Reading an antibody interface with RPB7

The target is RPB7, a subunit of eukaryotic RNA polymerase II: MFFHVNLDHEILLHPRYFGPNLLQTVKQKLFSEVEGTCTGKYGFVVAVTTIDNIGVGLIQPGRGFVVYPVKYKAIVFRPFKGEVLEGIVTQVNKIGIFADIGPLSCFISKQSIPADMEFDSLSNPQCYKSKDEDAIIQVDDEIRIKIVGTRVDAKEIFAIGTLMDDYLGLIN

The starting binder is an antibody Fv with a heavy and a light chain: VH: QVQLVQSGAEVKKPGASVKVSCKAFGYTSEVYLMHWVRQAPGQGLEWVGWIFFLIDLTNYAQKFQGRVTMTRDTSISTAYMELSRLRSDDTAVYYCARSRPNFPGEIIWGQGTMVTVSS VL: DIQMTQSPSSVSASVGDRVTIACRASTSVRNRLNWYQQRPGKAPQLLIYAASNLKSGVPSRFSGSGSGTDFTLTINSLQPEDFATYYCQQYRYFPLTFGGGTKLEIK

Predicted structure:
């Protein structure tokens, strides 16, 4: 799910970059430091939309840098339990399926794949194949995934999903 | 920055087992695959398998299925690879290598551990 | 398993030369191909990911091209420190597979 949120970030700037373009330098550094990053608290930062405030620079004693507190708004992506999302398969193996759900990764264990789908290690590439061979899930296929959990640390969100419902699985 | 430091060189006899460790230093996410890759002297690189550090899941190359066990201890940020029933053709440098689960762009290698199997 | 074929197996070149190394996959791996440099006695180091993307800190004289089954690593203006073995590696499918390597020797 995408959200528009208020965020804070600190920009460290060496005095060598002081000059008539200081504000532009701080703005450029903000974009490069926050876009494409992920935190468990806010999710994946897709794009900065506005810069609301660039605070007064604070000199860091003993380090020679100036710290600029910046308040900004961004679009973030964050999965939730029970959410149904579309993903692109990135790995298929005997223990399950890895997929991208937008900018984040999701794992679907073998136990969360419908029992009528069997891992076919003899195919090249390897795949999950239904017993009547009507459905095949392989790398780069699009699948519909229900989020059953997330795992979170300071820099990453990782999702756990299932295909174990009538409306889930291969899209086509 | 993340750095991977492996345990020291090992000399083993045929039929024994070896357990190599790989400790991560620096702030690290648990959302990564730890791969093990080996290189026999004068030879190319061969993938042994991976362990997903977050959920303790493993995927082994078929060649090593039944002889390799990968484990991890999250409290000390350390992954282990144990290879049993050693043969002389298991003599190689064993590398740990860390990647994101979908394998883009950022791979960090350990320094390698020489395992010598000789009578 | 996806077979990765590198050519040539070795090449001798002089400082300043342009060197190309080819890698062919037995089936399409799209752009999911890495290039590594391995100096003697050292671990492999990533040069290029996703076929053409230069890893941060790698000199701009290295470049990668190709997609699908055919890939090329190019070194422009060869330097003495480029003496090493180079490997391609696909990551579209497991097991991960490496090319046989290309040893670059400086004349």
């Amino acid at each position: 799910m995408f959200f528009h949120v208020n965020l804070d970030h600190e920009i460290l700037l060496h005095p060598r970059y002081f000059g008539p373009n200081l504000l532009q330098t701080v703005k450029q550094k903000l974009f490069s430091e926050v876009e494409g990053t992920c935190t468990g608290k806010y999710g994946f930062v897709v794009a900065v939309t506005t810069i609301d405030n660039i605070g007064v620079g604070l000199i860091q004693p003993g380090r020679g840098f100036v710290v600029y507190p910046v308040k900004y708004k961004a679009i973030v992506f964050r999965p939730f339990k029970g959410e149904v999302l579309e993903g692109i398969v990135t790995q298929v193996n005997k223990i399950g399926i890895f997929a991208d759900i937008g900018p984040l990764s999701c794992f679907i264990s073998k136990q969360s794949i419908p029992a009528d789908m069997e891992f076919d290690s003899l195919s090249n590439p390897q795949c999950y194949k239904s017993k009547d061979e009507d459905a095949i899930i392989q790398v780069d296929d699009e699948i519909r995934i229900k989020i059953v959990g997330t795992r979170v640390d300071a820099k990453e969100i990782f999702a756990i999903g299932t295909l174990m419902d009538d409306y889930l699985g291969l899209i086509n | 920055q993340v750095q991977l430091v492996q345990s020291g060189a090992e000399v083993k006899k045929p039929g024994a087992s070896v357990k190599v460790s790989c400790k991560a230093f620096g702030y690290t996410s648990e959302v990564y695959l730890m791969h093990w890759v080996r290189q026999a002297p004068g030879q190319g690189l061969e993938w042994v398998g991976w362990i997903f550090f977050l959920i303790d899941l493993t995927n082994y190359a078929q060649k090593f299925q039944g002889r390799v066990t990968m484990t991890r201890d999250t409290s000390i940020s350390t992954a282990y690879m144990e290879l049993s029933r050693l043969r002389s053709d298991d003599t190689a440098v064993y590398y740990c290598a860390r990647s994101r689960p979908n394998f883009p762009g950022e791979i960090i290698w350990g320094q390698g551990t020489m395992v010598t199997v000789s009578s | 398993d996806i077979q990765m074929t590198q050519s040539p197996s070795s090449v001798s070149a002089s400082v300043g030369d342009r060197v190309t190394i080819a890698c062919r996959a037995s089936t399409s791996v799209r752009n999911r191909l890495n290039w590594y440099q391995q100096r003697p006695g050292k671990a492999p180091q990533l040069l290029i990911y996703a076929a053409s993307n230069l890893k941060s800190g790698v000199p701009s004289r290295f470049s990668g091209s190709g997609s699908g089954t055919d890939f090329t690593l190019t070194i422009n203006s060869l330097q003495p420190e480029d003496f090493a073995t180079y490997y391609c590696q696909q990551y579209r499918y497991f097991p991960l597979t490496f090319g046989g390597g290309t040893k670059l020797e400086i004349k």

The site spans several strands and loops of the target. It has a hydrophobic patch (I95, F98, F107, F158), polar residues such as Q91 and N93, and the acidic D100, D140, D153 and E156. Binder residues are marked heavy or light and numbered sequentially along each chain. All structures and outcomes here come from computer prediction, not from experiment. The starting design is the first running best.

Light Y93 rests against target P125 and V139. How does light Y93E compare with the running best?

It probably underperforms, and the prediction cannot place the variant reliably. Glutamate likely suits these nonpolar neighbours less well than an aromatic ring does.

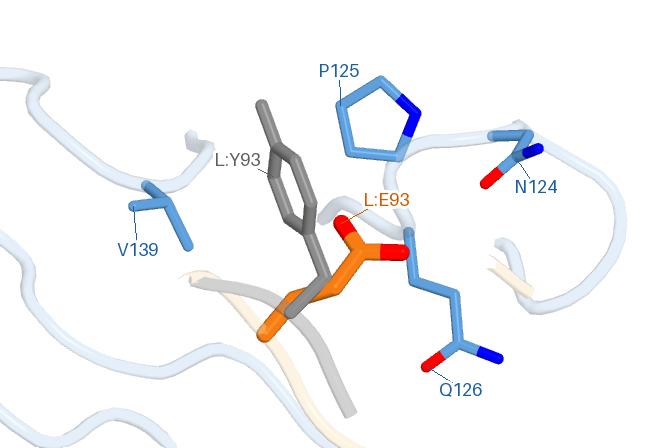
Light Y93E laid onto the earlier pose by target P125 and V139, with the old side chain gray, the new one orange and the target blue. The close-ups each come from a single predicted structure, whose polar contacts are dashed; the text counts only contacts that most of the models share.

Heavy P101 touches target F98, and its backbone hydrogen-bonds to Q91. Would you expect heavy P101Y to destabilise the complex?

Yes, the complex is predicted to be less stable, with no dependable pose. Proline may hold CDR-H3 in a shape that a bulkier, less constrained tyrosine cannot keep.

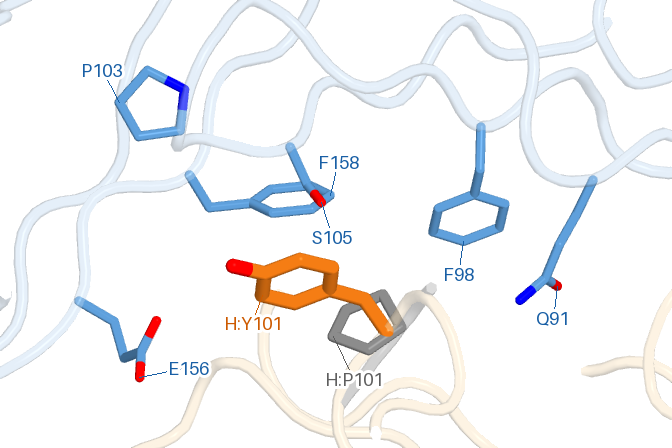
Heavy P101Y near target Q91, F98 and S105.

Heavy S29 hydrogen-bonds to target D153. Does heavy S29T hurt or help binding?

It hurts predicted binding and leaves the contacts uncertain. Threonine keeps the hydroxyl, so its extra methyl group may be what fits poorly.

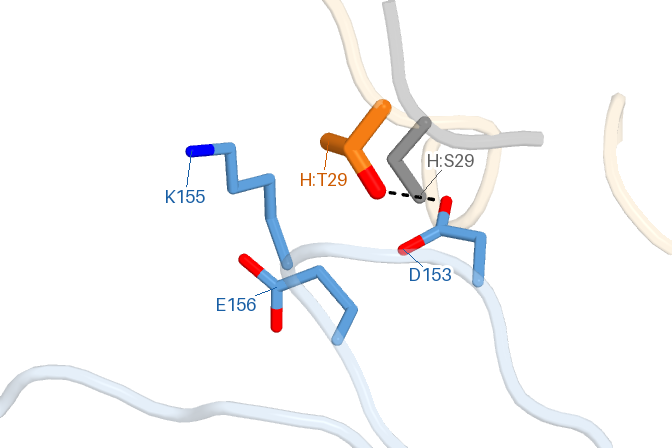
Heavy S29T beside target D153, K155 and E156.

Heavy N102 lies against target T90 and hydrogen-bonds to D100. How does heavy N102T fare?

It probably falls short of the running best. No trustworthy structure emerges, but branching close to the backbone may be awkward in this part of CDR-H3.

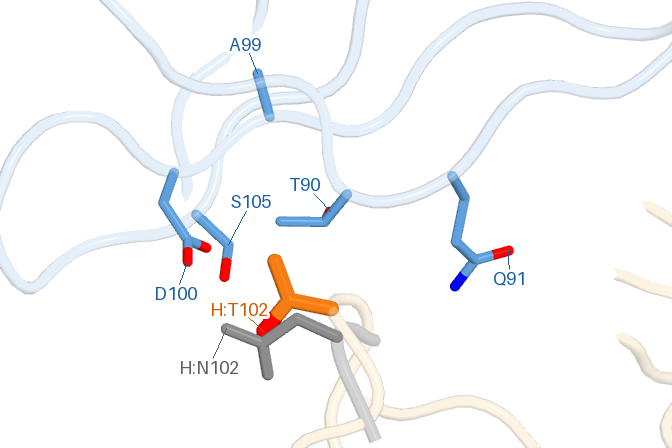
Heavy N102T laid onto the earlier pose near target T90, D100 and S105.

Heavy L54, in CDR-H2, packs against target R151 and F158. Is heavy L54G likely to destabilise the complex?

Yes, predicted stability falls, and the binder's placement becomes unclear. Glycine has no side chain to cover the target's ring or the arginine's hydrocarbon stem, which likely explains the loss.

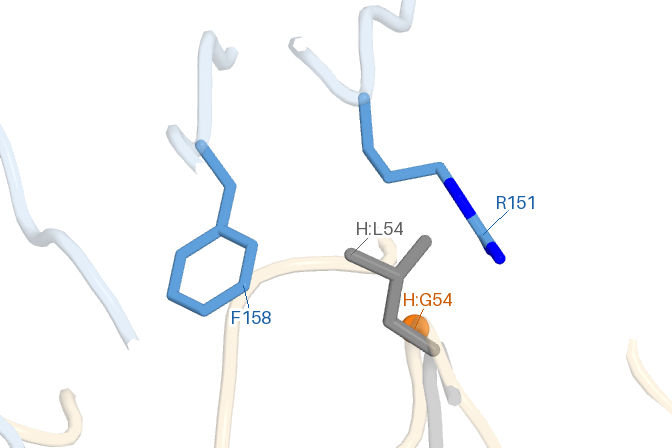
Heavy L54G with target R151 and F158.

Heavy W50, also in CDR-H2, contacts target I95 and F98. Does heavy W50Y hurt or help?

It helps predicted binding greatly, and this variant becomes the running best. The tyrosine still touches target I95, packs against Q91 and hydrogen-bonds to both Q91 and N93. Elsewhere, heavy S29 gains a hydrogen bond to target E156. A ring tipped with a hydroxyl seems well suited to this border between hydrophobic and polar surface.

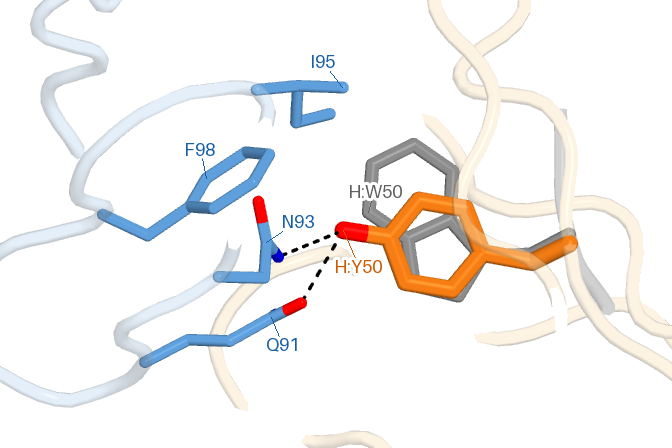
Heavy W50Y among target Q91, N93, I95 and F98.

Light F94, in CDR-L3, leans on target Q91. How does light F94L compare with the new running best?

It probably does worse. The leucine contacts target N93 instead of Q91, suggesting that a flat ring lies better against the glutamine.

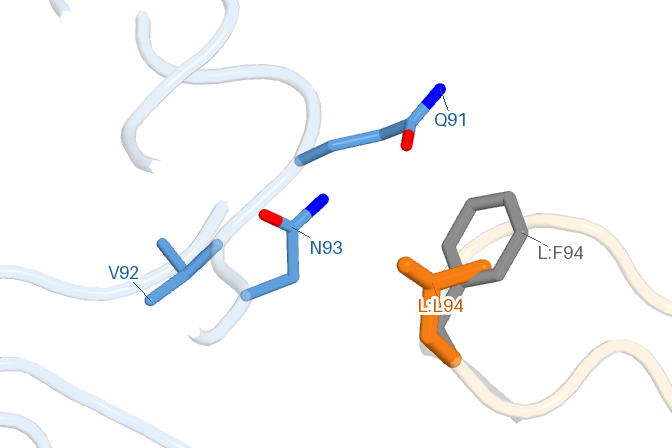
Light F94L near target Q91, V92 and N93.

Heavy Y50 hydrogen-bonds to target Q91 and N93 and touches I95. Would heavy Y50L destabilise the complex?

Yes, the predicted loss is large, and no reliable pose is found. Leucine offers neither the hydroxyl nor the reach of tyrosine, so hydrophobicity alone appears insufficient here.

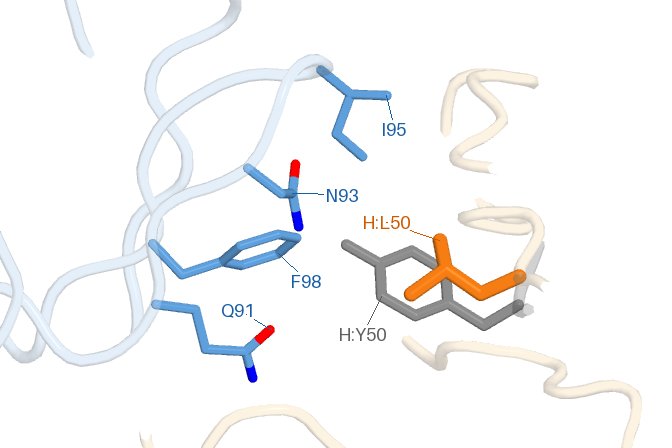
Heavy Y50L among target Q91, N93, I95 and F98.

Light F94 still sits against target Q91. Does light F94Y hurt or help?

Neither: predicted binding is about the same, and the running best keeps phenylalanine. Tyrosine makes the same contact with target Q91, so the ring seems to matter and the added hydroxyl very little.

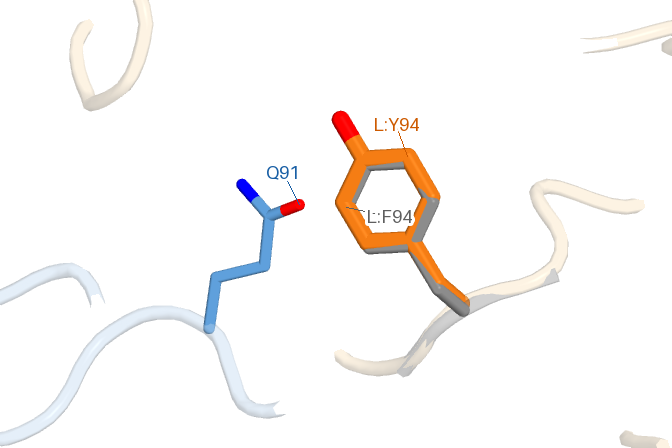
Light F94Y beside target Q91.

With heavy Y50 in place, heavy P101 rests on target F98. How does heavy P101Y perform in this setting?

It probably falls far below the running best, again without a credible pose. The improved interface apparently still needs a compact, rigid residue at this point in the loop.

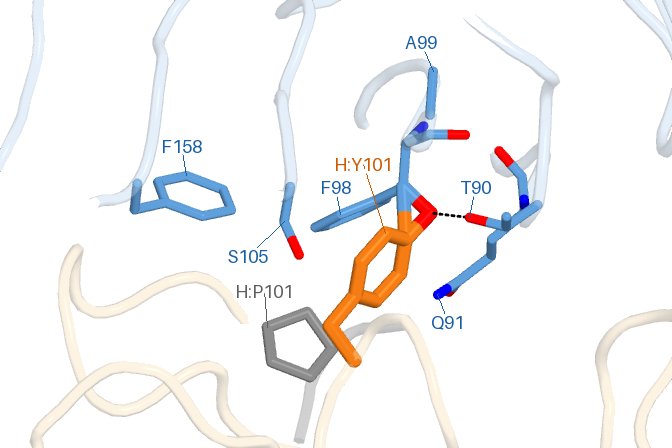
Heavy P101Y near target T90, Q91, F98 and F158.

Light R32, in CDR-L1, forms a salt bridge with target D140. Should light R32N destabilise the complex?

Yes, the modelled complex is less stable. The asparagine makes no lasting contact with the target, and heavy V31 loses its contact with target E156. A short, neutral side chain likely cannot replace the charge pairing, even though light R30 and R92 also engage this aspartate.

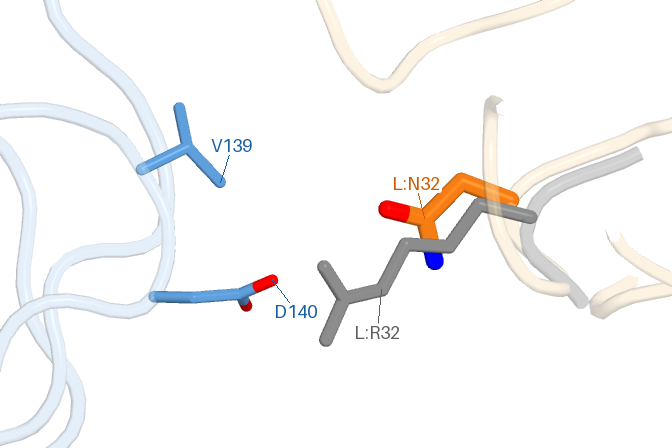
Light R32N with target V139 and D140.

Heavy I55, in CDR-H2, contacts target F107. Does heavy I55G hurt or help?

It hurts predicted binding badly, and the variant cannot be positioned with confidence. Removing the side chain probably uncovers the target's ring and may also loosen the loop.

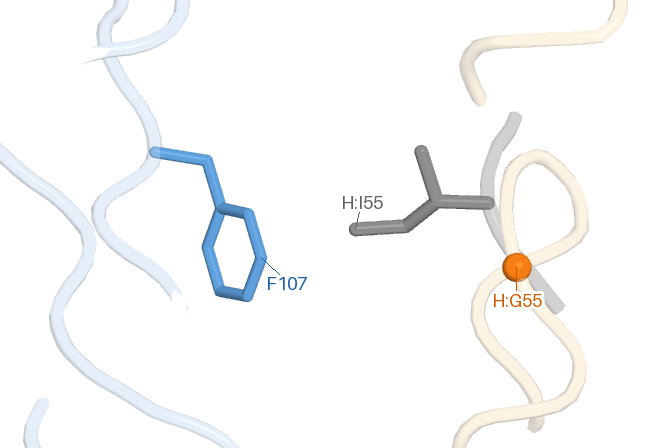
Heavy I55G beside target F107.

Heavy N102 now hydrogen-bonds to target T90, D100, S105 and the backbone of A99. How does heavy N102S compare?

It probably matches the running best, which stays unchanged. Serine retains hydrogen bonds to target D100 and S105 and touches T90. A small polar residue without threonine's branch seems to be enough.

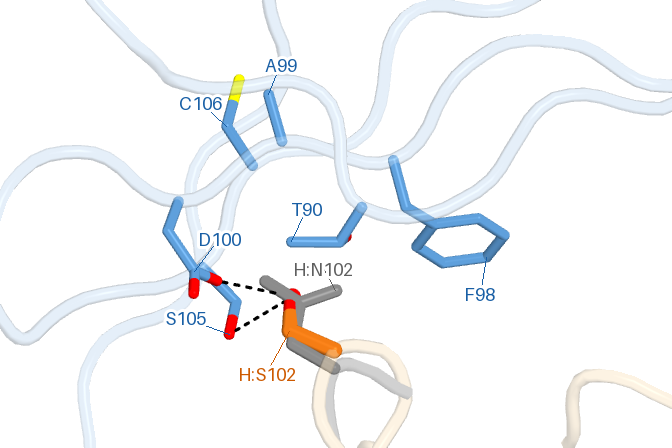
Heavy N102S among target T90, A99, D100 and S105.

Heavy N102 therefore keeps its bonds to target T90, A99, D100 and S105. Would you expect heavy N102P to destabilise the complex?

Yes, predicted stability drops sharply, and the new contacts cannot be read reliably. Proline's side chain cannot form those hydrogen bonds, and a second consecutive proline may distort the loop.

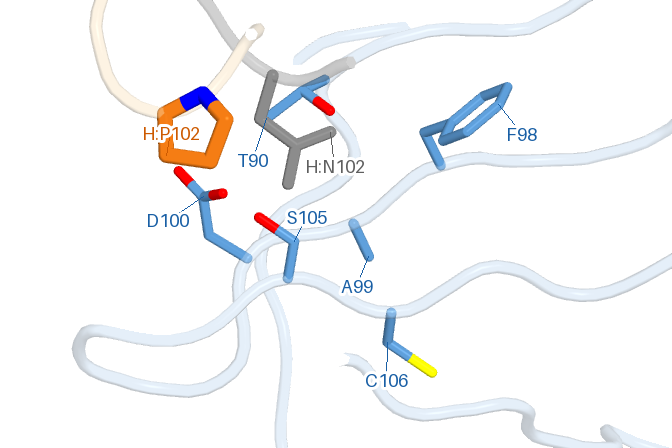
Heavy N102P laid onto the earlier pose near target T90, A99, D100 and S105.

In the running best, heavy S29 hydrogen-bonds to target E156. Does heavy S29D hurt or help?

It is predicted to hurt binding severely. The pose is unresolved, but a carboxylate at this CDR-H1 position would replace a hydrogen-bond donor and likely be repelled by target D153 and E156.

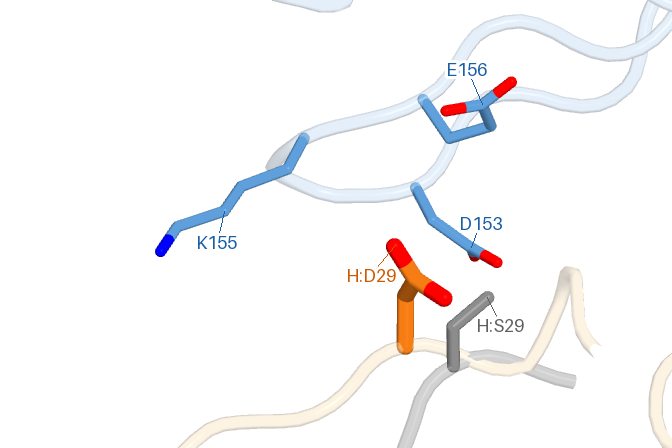
Heavy S29D beside target D153, K155 and E156.

Heavy L33, in CDR-H1, only grazes target Q91 and F98. How does heavy L33F fare against the running best?

It probably outperforms it, and the mutation is carried forward with heavy W50Y. Phenylalanine packs against both target residues, plausibly filling space that leucine leaves open. CDR-H3 adjusts as well: heavy P101 loses contact with target F98, while heavy N102 loses its hydrogen bond to target D100 and gains one to the backbone of P103.

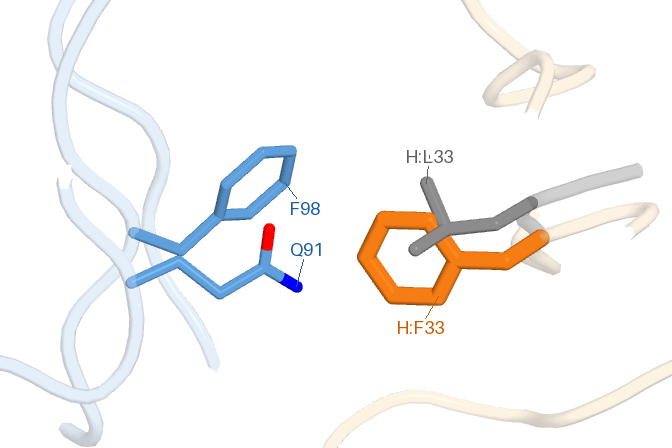
Heavy L33F with target Q91 and F98.

Heavy I55 still lies against target F107. Is heavy I55L likely to destabilise the complex?

No, the complex is predicted to be more stable, and this variant becomes the running best. Leucine keeps the contact with target F107 and also reaches I160. The two side chains are the same size, so the gain likely comes from moving the branch farther from the backbone.

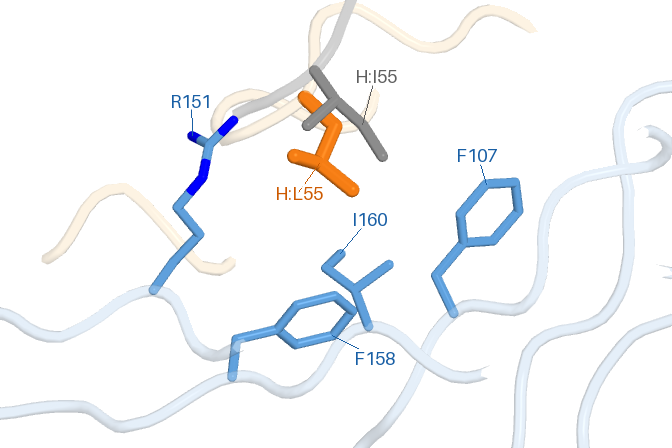
Heavy I55L among target F107, R151, F158 and I160.

The best design overall combines heavy W50Y, L33F and I55L. It is predicted to be far better than the start, and its interface is modelled with confidence: VH: QVQLVQSGAEVKKPGASVKVSCKAFGYTSEVYFMHWVRQAPGQGLEWVGYIFFLLDLTNYAQKFQGRVTMTRDTSISTAYMELSRLRSDDTAVYYCARSRPNFPGEIIWGQGTMVTVSS VL: DIQMTQSPSSVSASVGDRVTIACRASTSVRNRLNWYQQRPGKAPQLLIYAASNLKSGVPSRFSGSGSGTDFTLTINSLQPEDFATYYCQQYRYFPLTFGGGTKLEIK

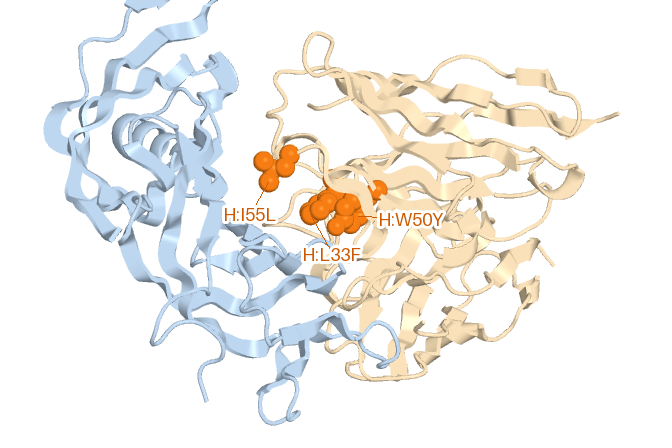
The whole final complex, with the target pale blue, the binder pale orange and the side chains at heavy L33F, W50Y and I55L as orange spheres.

Against this target, the predictions favor close-fitting nonpolar side chains over the hydrophobic patch. Heavy F33 and F52 cover target F98, heavy V31, F52 and L54 meet target F158, and heavy L55 and L57 meet target F107. Shape counts as well as hydrophobicity, with phenylalanine preferred to leucine at heavy 33 and leucine to isoleucine at heavy 55. Around target Q91 and N93, the predictions favor a hydrogen-bonding tyrosine at heavy 50 and either phenylalanine or tyrosine at light 94. Light Y93 supplies another ring against target P125 and V139.

The acidic parts of the site appear to want positive charges and hydrogen-bond donors: light R30, R32 and R92 at target D140, and heavy R100 at target E156 with a small serine nearby at heavy 29. In CDR-H3, proline is favored at heavy 101 and asparagine or serine at heavy 102. The predictions argue against glycine at heavy 54 or 55, leucine at heavy 50 or light 94, acidic residues at heavy 29 or light 93, and loss of the charge at light 32. They also disfavor threonine at heavy 29 or 102, tyrosine at heavy 101 and proline at heavy 102.